# Fitting a minibinder to an Xre-like antitoxin

A protein surface that mixes greasy side chains with polar groups poses a chemical puzzle: a binder must cover the first while making up for the water it strips from the second. The target here, an antitoxin Xre-like helix-turn-helix domain-containing protein from Alphaproteobacteria, presents such a mixture across its helices and loops. The binder is a helical protein of 75 residues.

Target sequence: MAGTAAKAYARIAAAWRLRNEEAAGLIDVSPRTWARMKAGNWSGRLSKDQLLRISGVTGLYKALHLYFSDPLADEWVGLANAGQSFGGQTPKDVMIGSGLPAILQTRDYVDALRGGV

Starting binder: EEELRRRFRRAQAEAERLAGENADTETGRTLLERQGELAARFERLRGNERAMKRFVSVLEDANGQTEIWFRRQAQ

Predicted structure:
């Protein structure tokens, strides 16, 4: 479970072009742990919170690609958003700063464009 | 519910404008393709005001993000 989740996350972090600090912070891992995940030689454990963050990020990634195409689908998290939930910050900065609740809220927010299907 | 439908129509018109002004890009062409689905998706939420409100709010935000992104590409 953790190895599969880590691999999926590394692909998403690369697609979103997250800086190493951002990628580590988004799922609450140390810079060293992130470096090992990125290199593909990670075999450690992730906490329940970390696994849920990865699950939320994966869901957000899928929701973005249902409405947008590349490259906007992958750039969306880095665009300043004036909406109430983001207050002029980027969605990635809000998710990094507020953790799992913000990640799940952002995923559900974008997923709303599916219209109940 | 009538207010949400008016907001939806405005948001849909704005999405259409952005797509049309940028139809020479892949992102603009993708948005143009998505216009045909928006009304059907919104109508599936009929009777669920909370879901309709969320849909419209996210579409309005998506329009803003799309406009910001296209503006940056033009520079």
């Amino acid at each position: 479970m953790a190895g599969t989740a880590a691999k999926a996350y590394a692909r998403i972090a690369a697609a979103w072009r997250l800086r190493n600090e951002e990628a580590a912070g988004l799922i609450d891992v140390s810079p060293r742990t992130w470096a090992r995940m990125k290199a593909g030689n990670w075999s450690g454990r992730l906490s329940k919170d970390q696994l849920l963050r990865i699950s939320g990020v994966t869901g957000l990634y899928k929701a973005l690609h249902l409405y947008f195409s590349d490259p906007l689908a992958d750039e969306w998290v880095g665009l300043a958003n004036a909406g109430q939930s983001f207050g002029g910050q980027t969605p990635k900065d809000v998710m990094i700063g507020s953790g799992l609740p913000a990640i799940l809220q952002t995923r559900d927010y974008v997923d709303a464009l599916r219209g109940g299907v | 519910e009538e207010e949400l439908r008016r907001r939806f129509r405005r948001a849909q018109a704005e999405a259409e404008r952005l797509a049309g002004e940028n139809a020479d890009t892949e992102t603009g062409r993708t948005l143009l393709e998505r216009q045909g689905e928006l009304a059907a998706r919104f109508e599936r939420l009929r009777g669920n005001e909370r879901a309709m409100k969320r849909f419209v709010s996210v579409l309005e935000d998506a329009n803003g993000q799309t406009e910001i992104w296209f503006r940056r590409q033009a520079q």

Nothing here is measured at the bench; all structures and effects on binding are a model's predictions. Each trial mutates the binder and is compared with the running best.

## Trial 1: Methionine in place of Ala62

Problem: What does a longer nonpolar side chain do here on the binder's third helix?

Solution: Predicted binding is stronger, and the mutation is kept. Alanine touches only the target's Phe68, whereas methionine also reaches Tyr67, Trp76, Val110 and Leu113. Its flexible chain probably fills a hydrophobic hollow. Binder Gln35 also gains a hydrogen bond to target Tyr67.

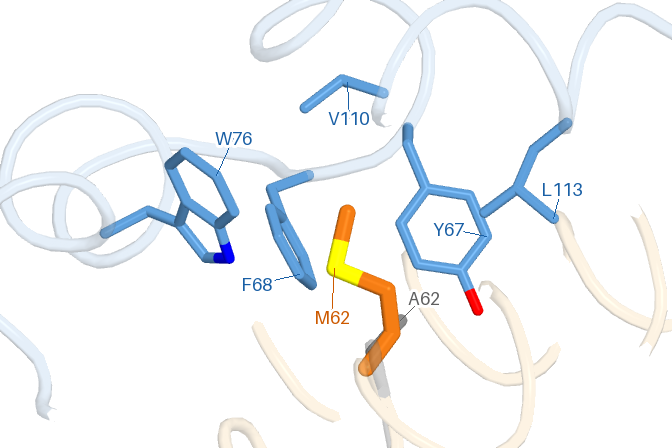
Methionine (orange) in place of Ala62 (gray), with target Tyr67, Phe68, Trp76, Val110 and Leu113 in blue. These views use one predicted model apiece and draw its polar contacts as dashes; the text goes by what most predictions agree on, which may be fewer bonds.

## Trial 2: Isoleucine in place of Asp61

Problem: How does the binder fare when the neighboring acid becomes a branched hydrocarbon?

Solution: Predicted binding is much weaker, so aspartate stays. It forms a hydrogen bond with target Tyr109, while isoleucine merely grazes target Asn81. Depriving the tyrosine hydroxyl of its partner is a likely cost, and the binder's second helix loses contacts too.

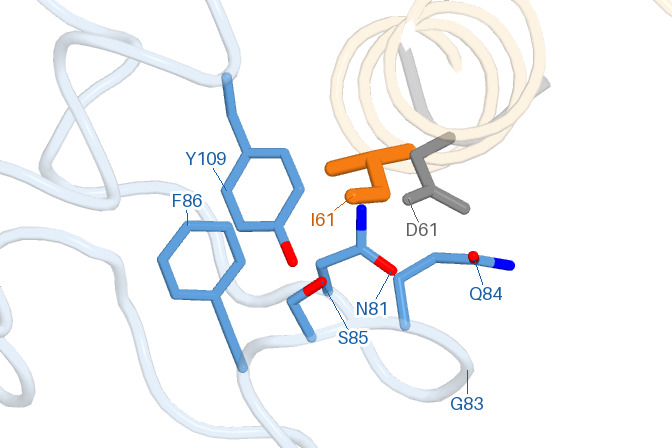
Isoleucine in place of Asp61, near target Asn81 and Tyr109.

## Trial 3: Glutamate in place of Gln65

Problem: Does it matter whether this third-helix side chain ends in an amide or an acid?

Solution: The acid gives weaker predicted binding and is dropped. Both residues hydrogen-bond to target Trp76 and Asn81, although binder Met62 loses its packing against that tryptophan. Burying a charge may cost more than burying a neutral amide of similar shape.

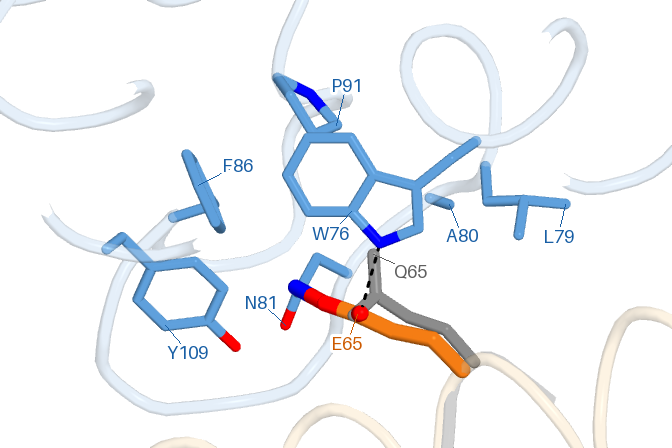
Glutamate in place of Gln65, beside target Trp76, Leu79 and Asn81.

## Trial 4: Lysine in place of Arg41, serine in place of Leu59, alanine in place of Arg72

Problem: What follows from shrinking one side chain on the second helix and two on the third?

Solution: Much weaker binding is predicted, and the running best stands. Lysine still lies against target Arg114 but lacks arginine's hydrogen bond to the backbone of target Leu113. Serine retains only a faint touch on that leucine, and alanine gives up a glancing contact with target Leu79. No single mutation can be blamed.

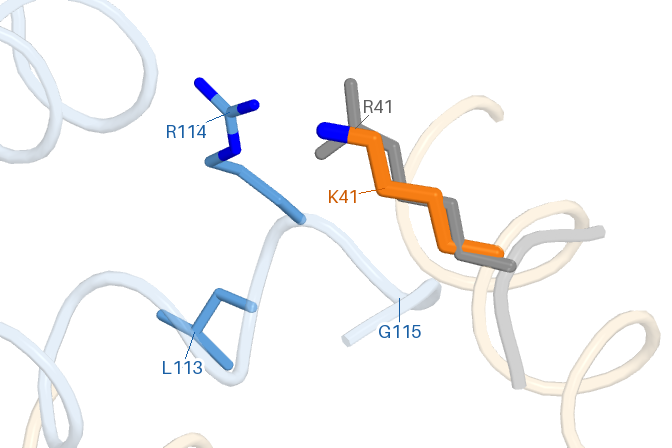
Lysine in place of Arg41, with target Leu113, Arg114 and Gly115.

## Trial 5: Valine in place of Thr27, leucine in place of Trp69

Problem: What happens when the second and third helices each lose a hydrogen-bond donor?

Solution: Predicted binding is essentially unchanged, and neither mutation is kept. Leucine covers the same target residues as tryptophan, Pro71, Leu72, Glu75 and Leu79, without the hydrogen bond to Glu75. Valine trades packing on target Leu72 for light contact with Asp70 and Pro71. The tryptophan's bond may be dispensable, unless other shifts compensate.

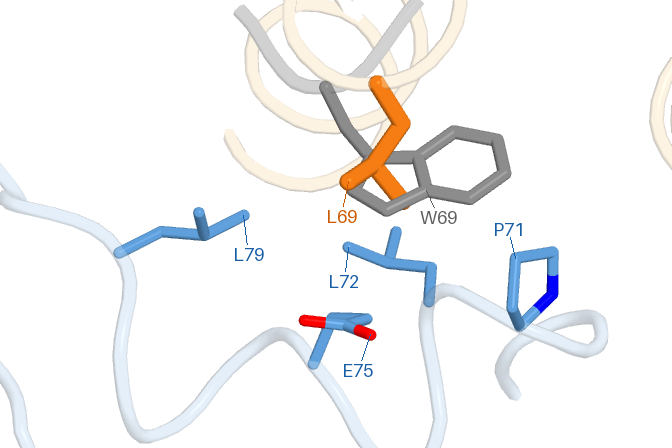
Leucine in place of Trp69, beside target Pro71, Leu72, Glu75 and Leu79.

## Trial 6: Valine in place of Thr66

Problem: Does exchanging a hydroxyl for a methyl group on the third helix make a difference?

Solution: The model predicts stronger binding, and valine joins the running best. Both residues only brush target Phe68 and Leu72, so direct contacts explain little, though a methyl may suit these nonpolar neighbors. Elsewhere, binder Leu31 moves from target Tyr67 to Phe68, and binder Gln65 gains a hydrogen bond to the backbone of target Leu79.

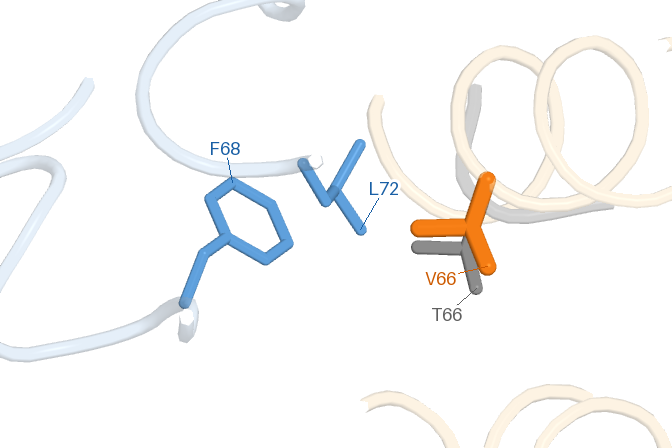
Valine in place of Thr66, near target Phe68 and Leu72.

## Trial 7: Alanine in place of Arg41

Problem: What is the effect of trimming this second-helix arginine to a methyl group?

Solution: Predicted binding stays about level, and the running best keeps arginine. Alanine loses the hydrogen bond to the backbone of target Leu113, but binder Arg44 gains bonds to the backbone of target Arg114 and Gly115. One arginine may be covering for the other.

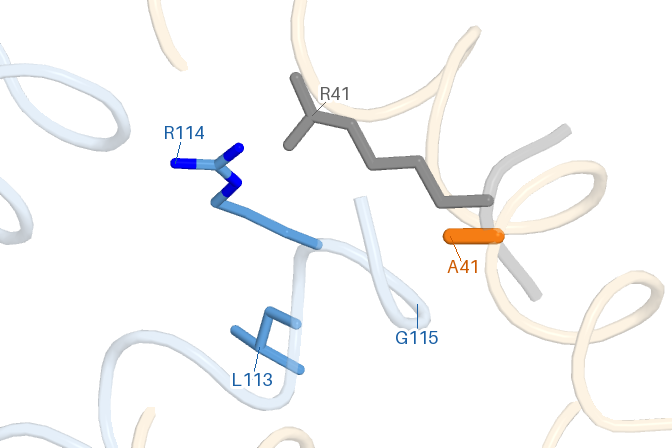
Alanine in place of Arg41, with target Leu113, Arg114 and Gly115.

## Trial 8: Glutamine in place of Arg44, leucine in place of Asp61, phenylalanine in place of Ile68

Problem: How do the second and third helices respond to losing two charges and gaining a ring?

Solution: Predicted binding becomes far weaker, and all three are discarded. Leucine rests on target Phe86 instead of bonding to Tyr109. Glutamine loses arginine's light contacts, and phenylalanine meets target Leu79 rather than Ala80. The missing tyrosine bond echoes trial 2, although its effect is not isolated here.

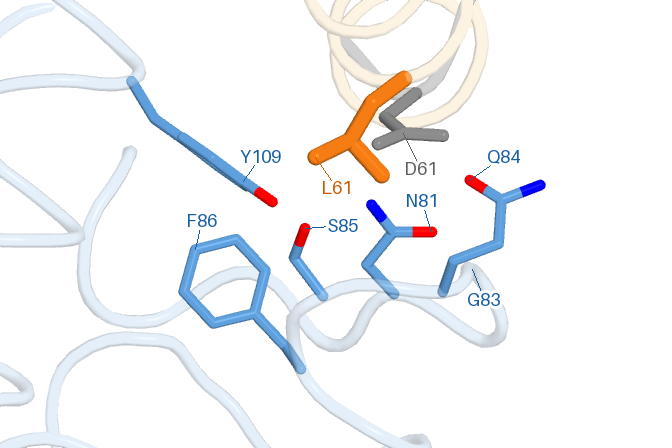
Leucine in place of Asp61, near target Phe86 and Tyr109.

## Trial 9: Asparagine in place of Arg41, glutamate in place of Asp61

Problem: What comes of pairing a short amide on the second helix with a longer acid on the third?

Solution: Together they give stronger predicted binding and are carried forward. Asparagine preserves the hydrogen bond to the backbone of target Leu113. Glutamate preserves the bond to target Tyr109 and adds packing against Gly83. Its extra reach may help, but the gain belongs to the pair.

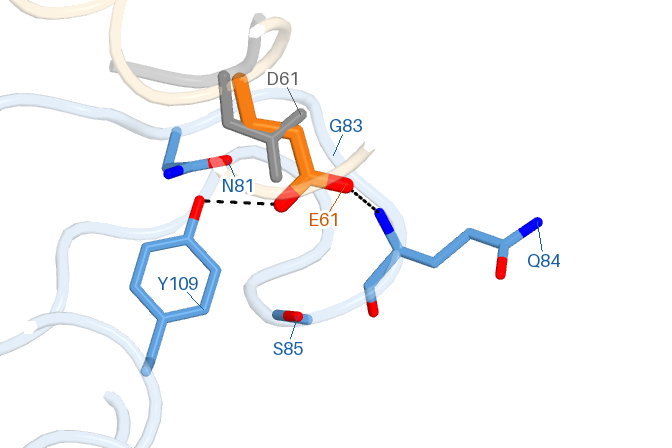
Glutamate in place of Asp61, beside target Gly83 and Tyr109.

## Trial 10: Tyrosine in place of both Gln65 and Trp69

Problem: How do two phenol rings fare a turn apart on the third helix?

Solution: Binding is predicted to be weaker, so the pair is set aside. Tyr65 still packs against target Trp76, Leu79 and Asn81 but loses glutamine's hydrogen bonds to them. Binder Tyr69 loses contact with target Leu79 and the bond to Glu75. The broken glutamine network is a plausible cause, though either mutation could contribute.

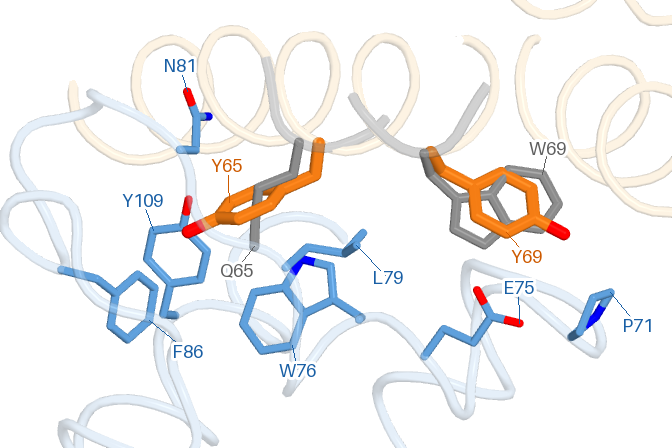
Tyrosines in place of Gln65 and Trp69, with target Glu75, Trp76, Leu79 and Asn81.

## Trial 11: Phenylalanine in place of Trp69

Problem: What does a smaller, wholly nonpolar ring do near the end of the third helix?

Solution: Predicted binding is much weaker, and tryptophan remains. It covers target Pro71, Leu72, Glu75 and Leu79, whereas the variant cannot be placed reliably on the target. Contacts do not explain this, since leucine also lacks tryptophan's hydrogen bond and is tolerated in trial 5.

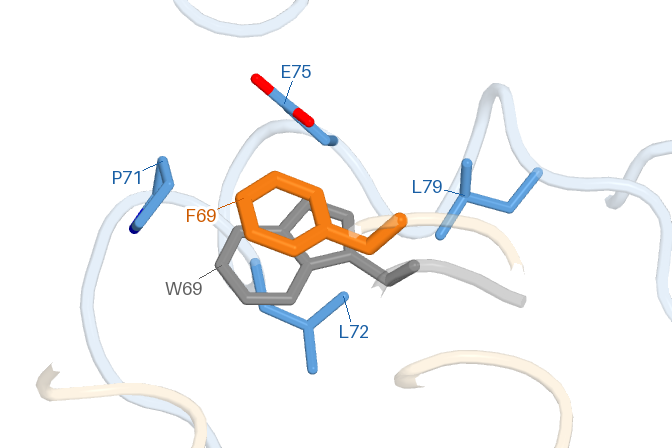
Phenylalanine in place of Trp69, with target Pro71, Leu72, Glu75 and Leu79.

## Trial 12: Phenylalanine in place of Arg34, valine in place of Phe55

Problem: What if the second helix gains a ring and the third loses one?

Solution: The pair makes predicted binding far weaker and is rejected. In the running best, Arg34 hydrogen-bonds to the backbone of target Leu66 and Tyr67, and binder Phe55 leans on target Leu113. Phenylalanine cannot donate those bonds and valine has less reach, but the variant's binding geometry is too uncertain to confirm either explanation.

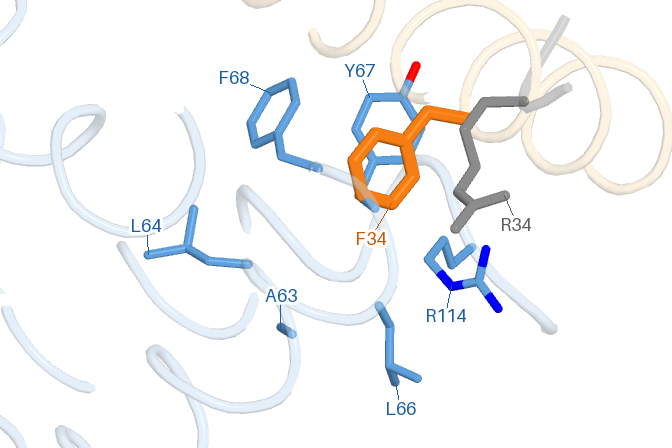
Phenylalanine in place of Arg34, laid onto the earlier design's pose near target Leu66, Tyr67 and Phe68.

## Trial 13: Asparagine in place of Thr27, histidine in place of Asn41, tryptophan in place of Met62

Problem: How do two polar exchanges on the second helix combine with a large ring on the third?

Solution: Much weaker predicted binding leaves the running best unchanged. Asparagine trades packing on target Leu72 for hydrogen bonds to Ser69, and histidine loses the backbone bond to target Leu113. Tryptophan touches much the same hydrophobic cluster as methionine. It may fit awkwardly, but the contacts do not settle the cause.

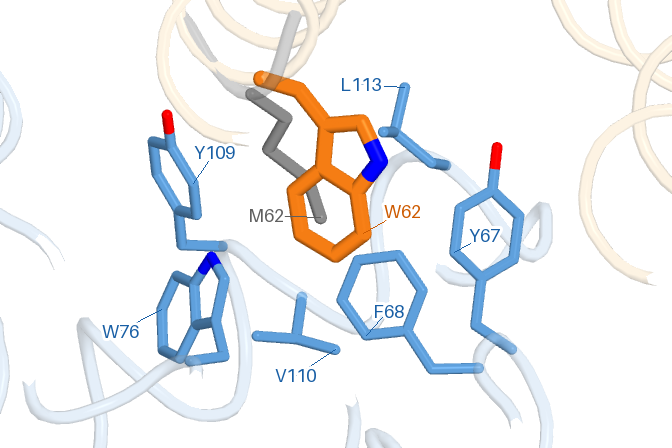
Tryptophan in place of Met62, among target Phe68, Trp76, Val110 and Leu113.

## Trial 14: Isoleucine in place of Leu31, tyrosine in place of Trp69

Problem: What happens when tyrosine at binder position 69 accompanies a change of branching on the second helix?

Solution: Predicted binding is stronger, and both enter the running best. Isoleucine keeps leucine's contact with target Phe68. Tyrosine covers tryptophan's patch without bonding to target Glu75, while binder Gln65 adds a bond to the backbone of target Trp76. Neither mutation is isolated, but the result suggests that replacing Gln65 is the costly step in trial 10.

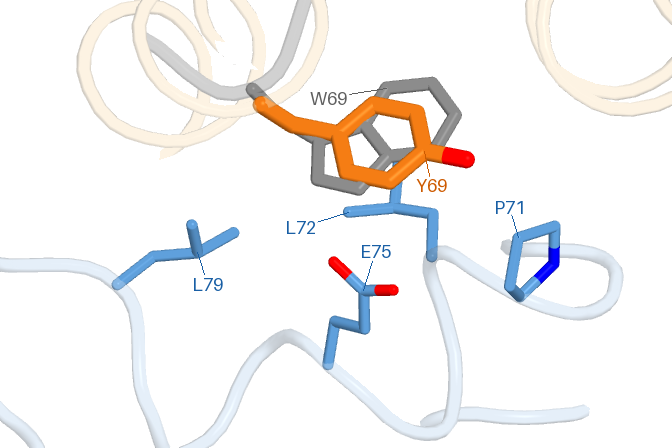
Tyrosine in place of Trp69, beside target Pro71, Leu72, Glu75 and Leu79.

## Trial 15: Tyrosine in place of both Leu45 and Met62

Problem: What is the effect of turning a flexible nonpolar residue on each interface helix into a phenol?

Solution: The prediction is much weaker binding, and neither is retained. Leucine rests on target Gly115, and methionine sits among target Phe68, Trp76, Tyr109, Val110 and Leu113. The variant has no dependable bound arrangement. Crowding at binder position 62 would fit trial 13 too, but remains an inference.

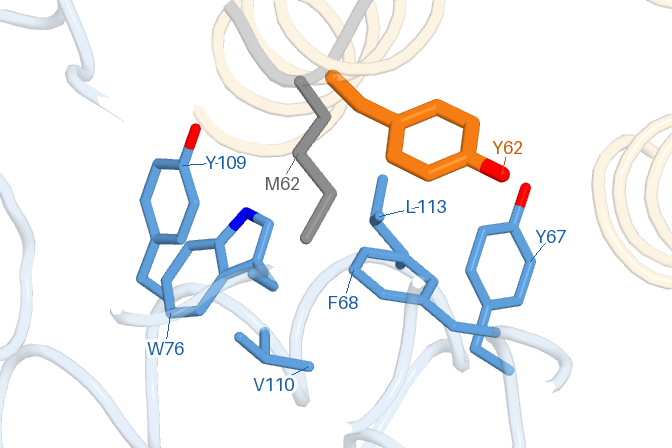
Tyrosine in place of Met62, with target Phe68, Trp76, Tyr109 and Leu113.

## Trial 16: Valine in place of Thr27, proline in place of Glu49, methionine in place of Ala51

Problem: What do nonpolar replacements early in the second and third helices do?

Solution: Stronger binding is predicted, and all three are kept. Valine maintains packing on target Leu72. The backbones of binder Glu26 and Val27 now hydrogen-bond to target Ser69, replacing a bond from binder Thr30. Binder positions 49 and 51 make no lasting target contact before or after, so any contribution from them is probably indirect.

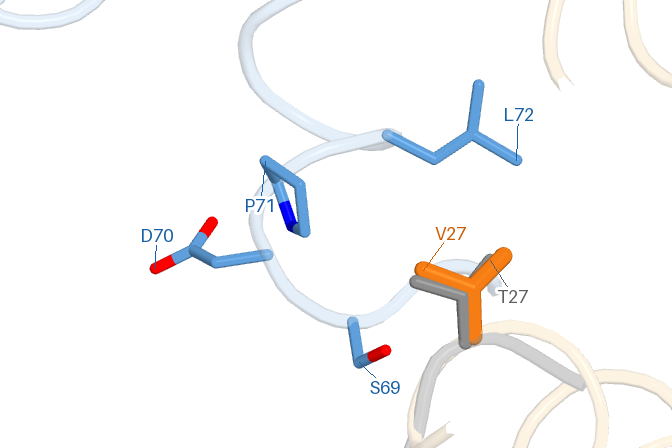
Valine in place of Thr27, near target Ser69 and Leu72.

## The final design

The design from trial 16 is the best overall, with far stronger predicted binding than the start. It carries Val27, Ile31, Asn41, Pro49, Met51, Glu61, Met62, Val66 and Tyr69, and its interface is modelled with confidence.

Final binder: EEELRRRFRRAQAEAERLAGENADTEVGRTILERQGELAANFERLRGNPRMMKRFVSVLEEMNGQVEIYFRRQAQ

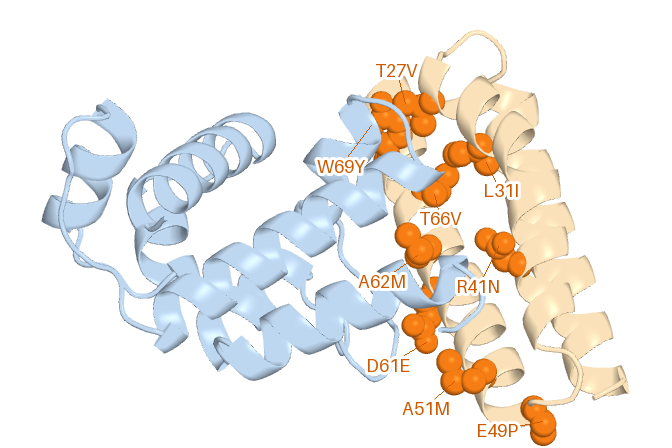
The final complex, with the target pale blue, the binder pale orange and side chains that differ from the start as orange spheres.

## What this target wants from a binder

The predictions favor a flexible hydrophobic side chain at binder position 62, where methionine reaches target Phe68, Trp76, Tyr109 and Leu113. Nonpolar residues at binder positions 31, 38, 55, 58, 59 and 66 extend that packing. At binder position 69, tyrosine or tryptophan covers the patch around target Pro71 and Leu79.

They also favor well-placed polar groups on the binder: an acid at 61 for target Tyr109, a neutral glutamine at 65 for target Trp76, Leu79 and Asn81, and donors at 34, 41 and 44 for the target's backbone, although the donor at 41 appears dispensable.

They disfavor a hydrocarbon at 61, an acid at 65 and phenylalanine at 69. Aromatic rings at 34, 62 and 65 also look risky, though that evidence comes only from combined mutations.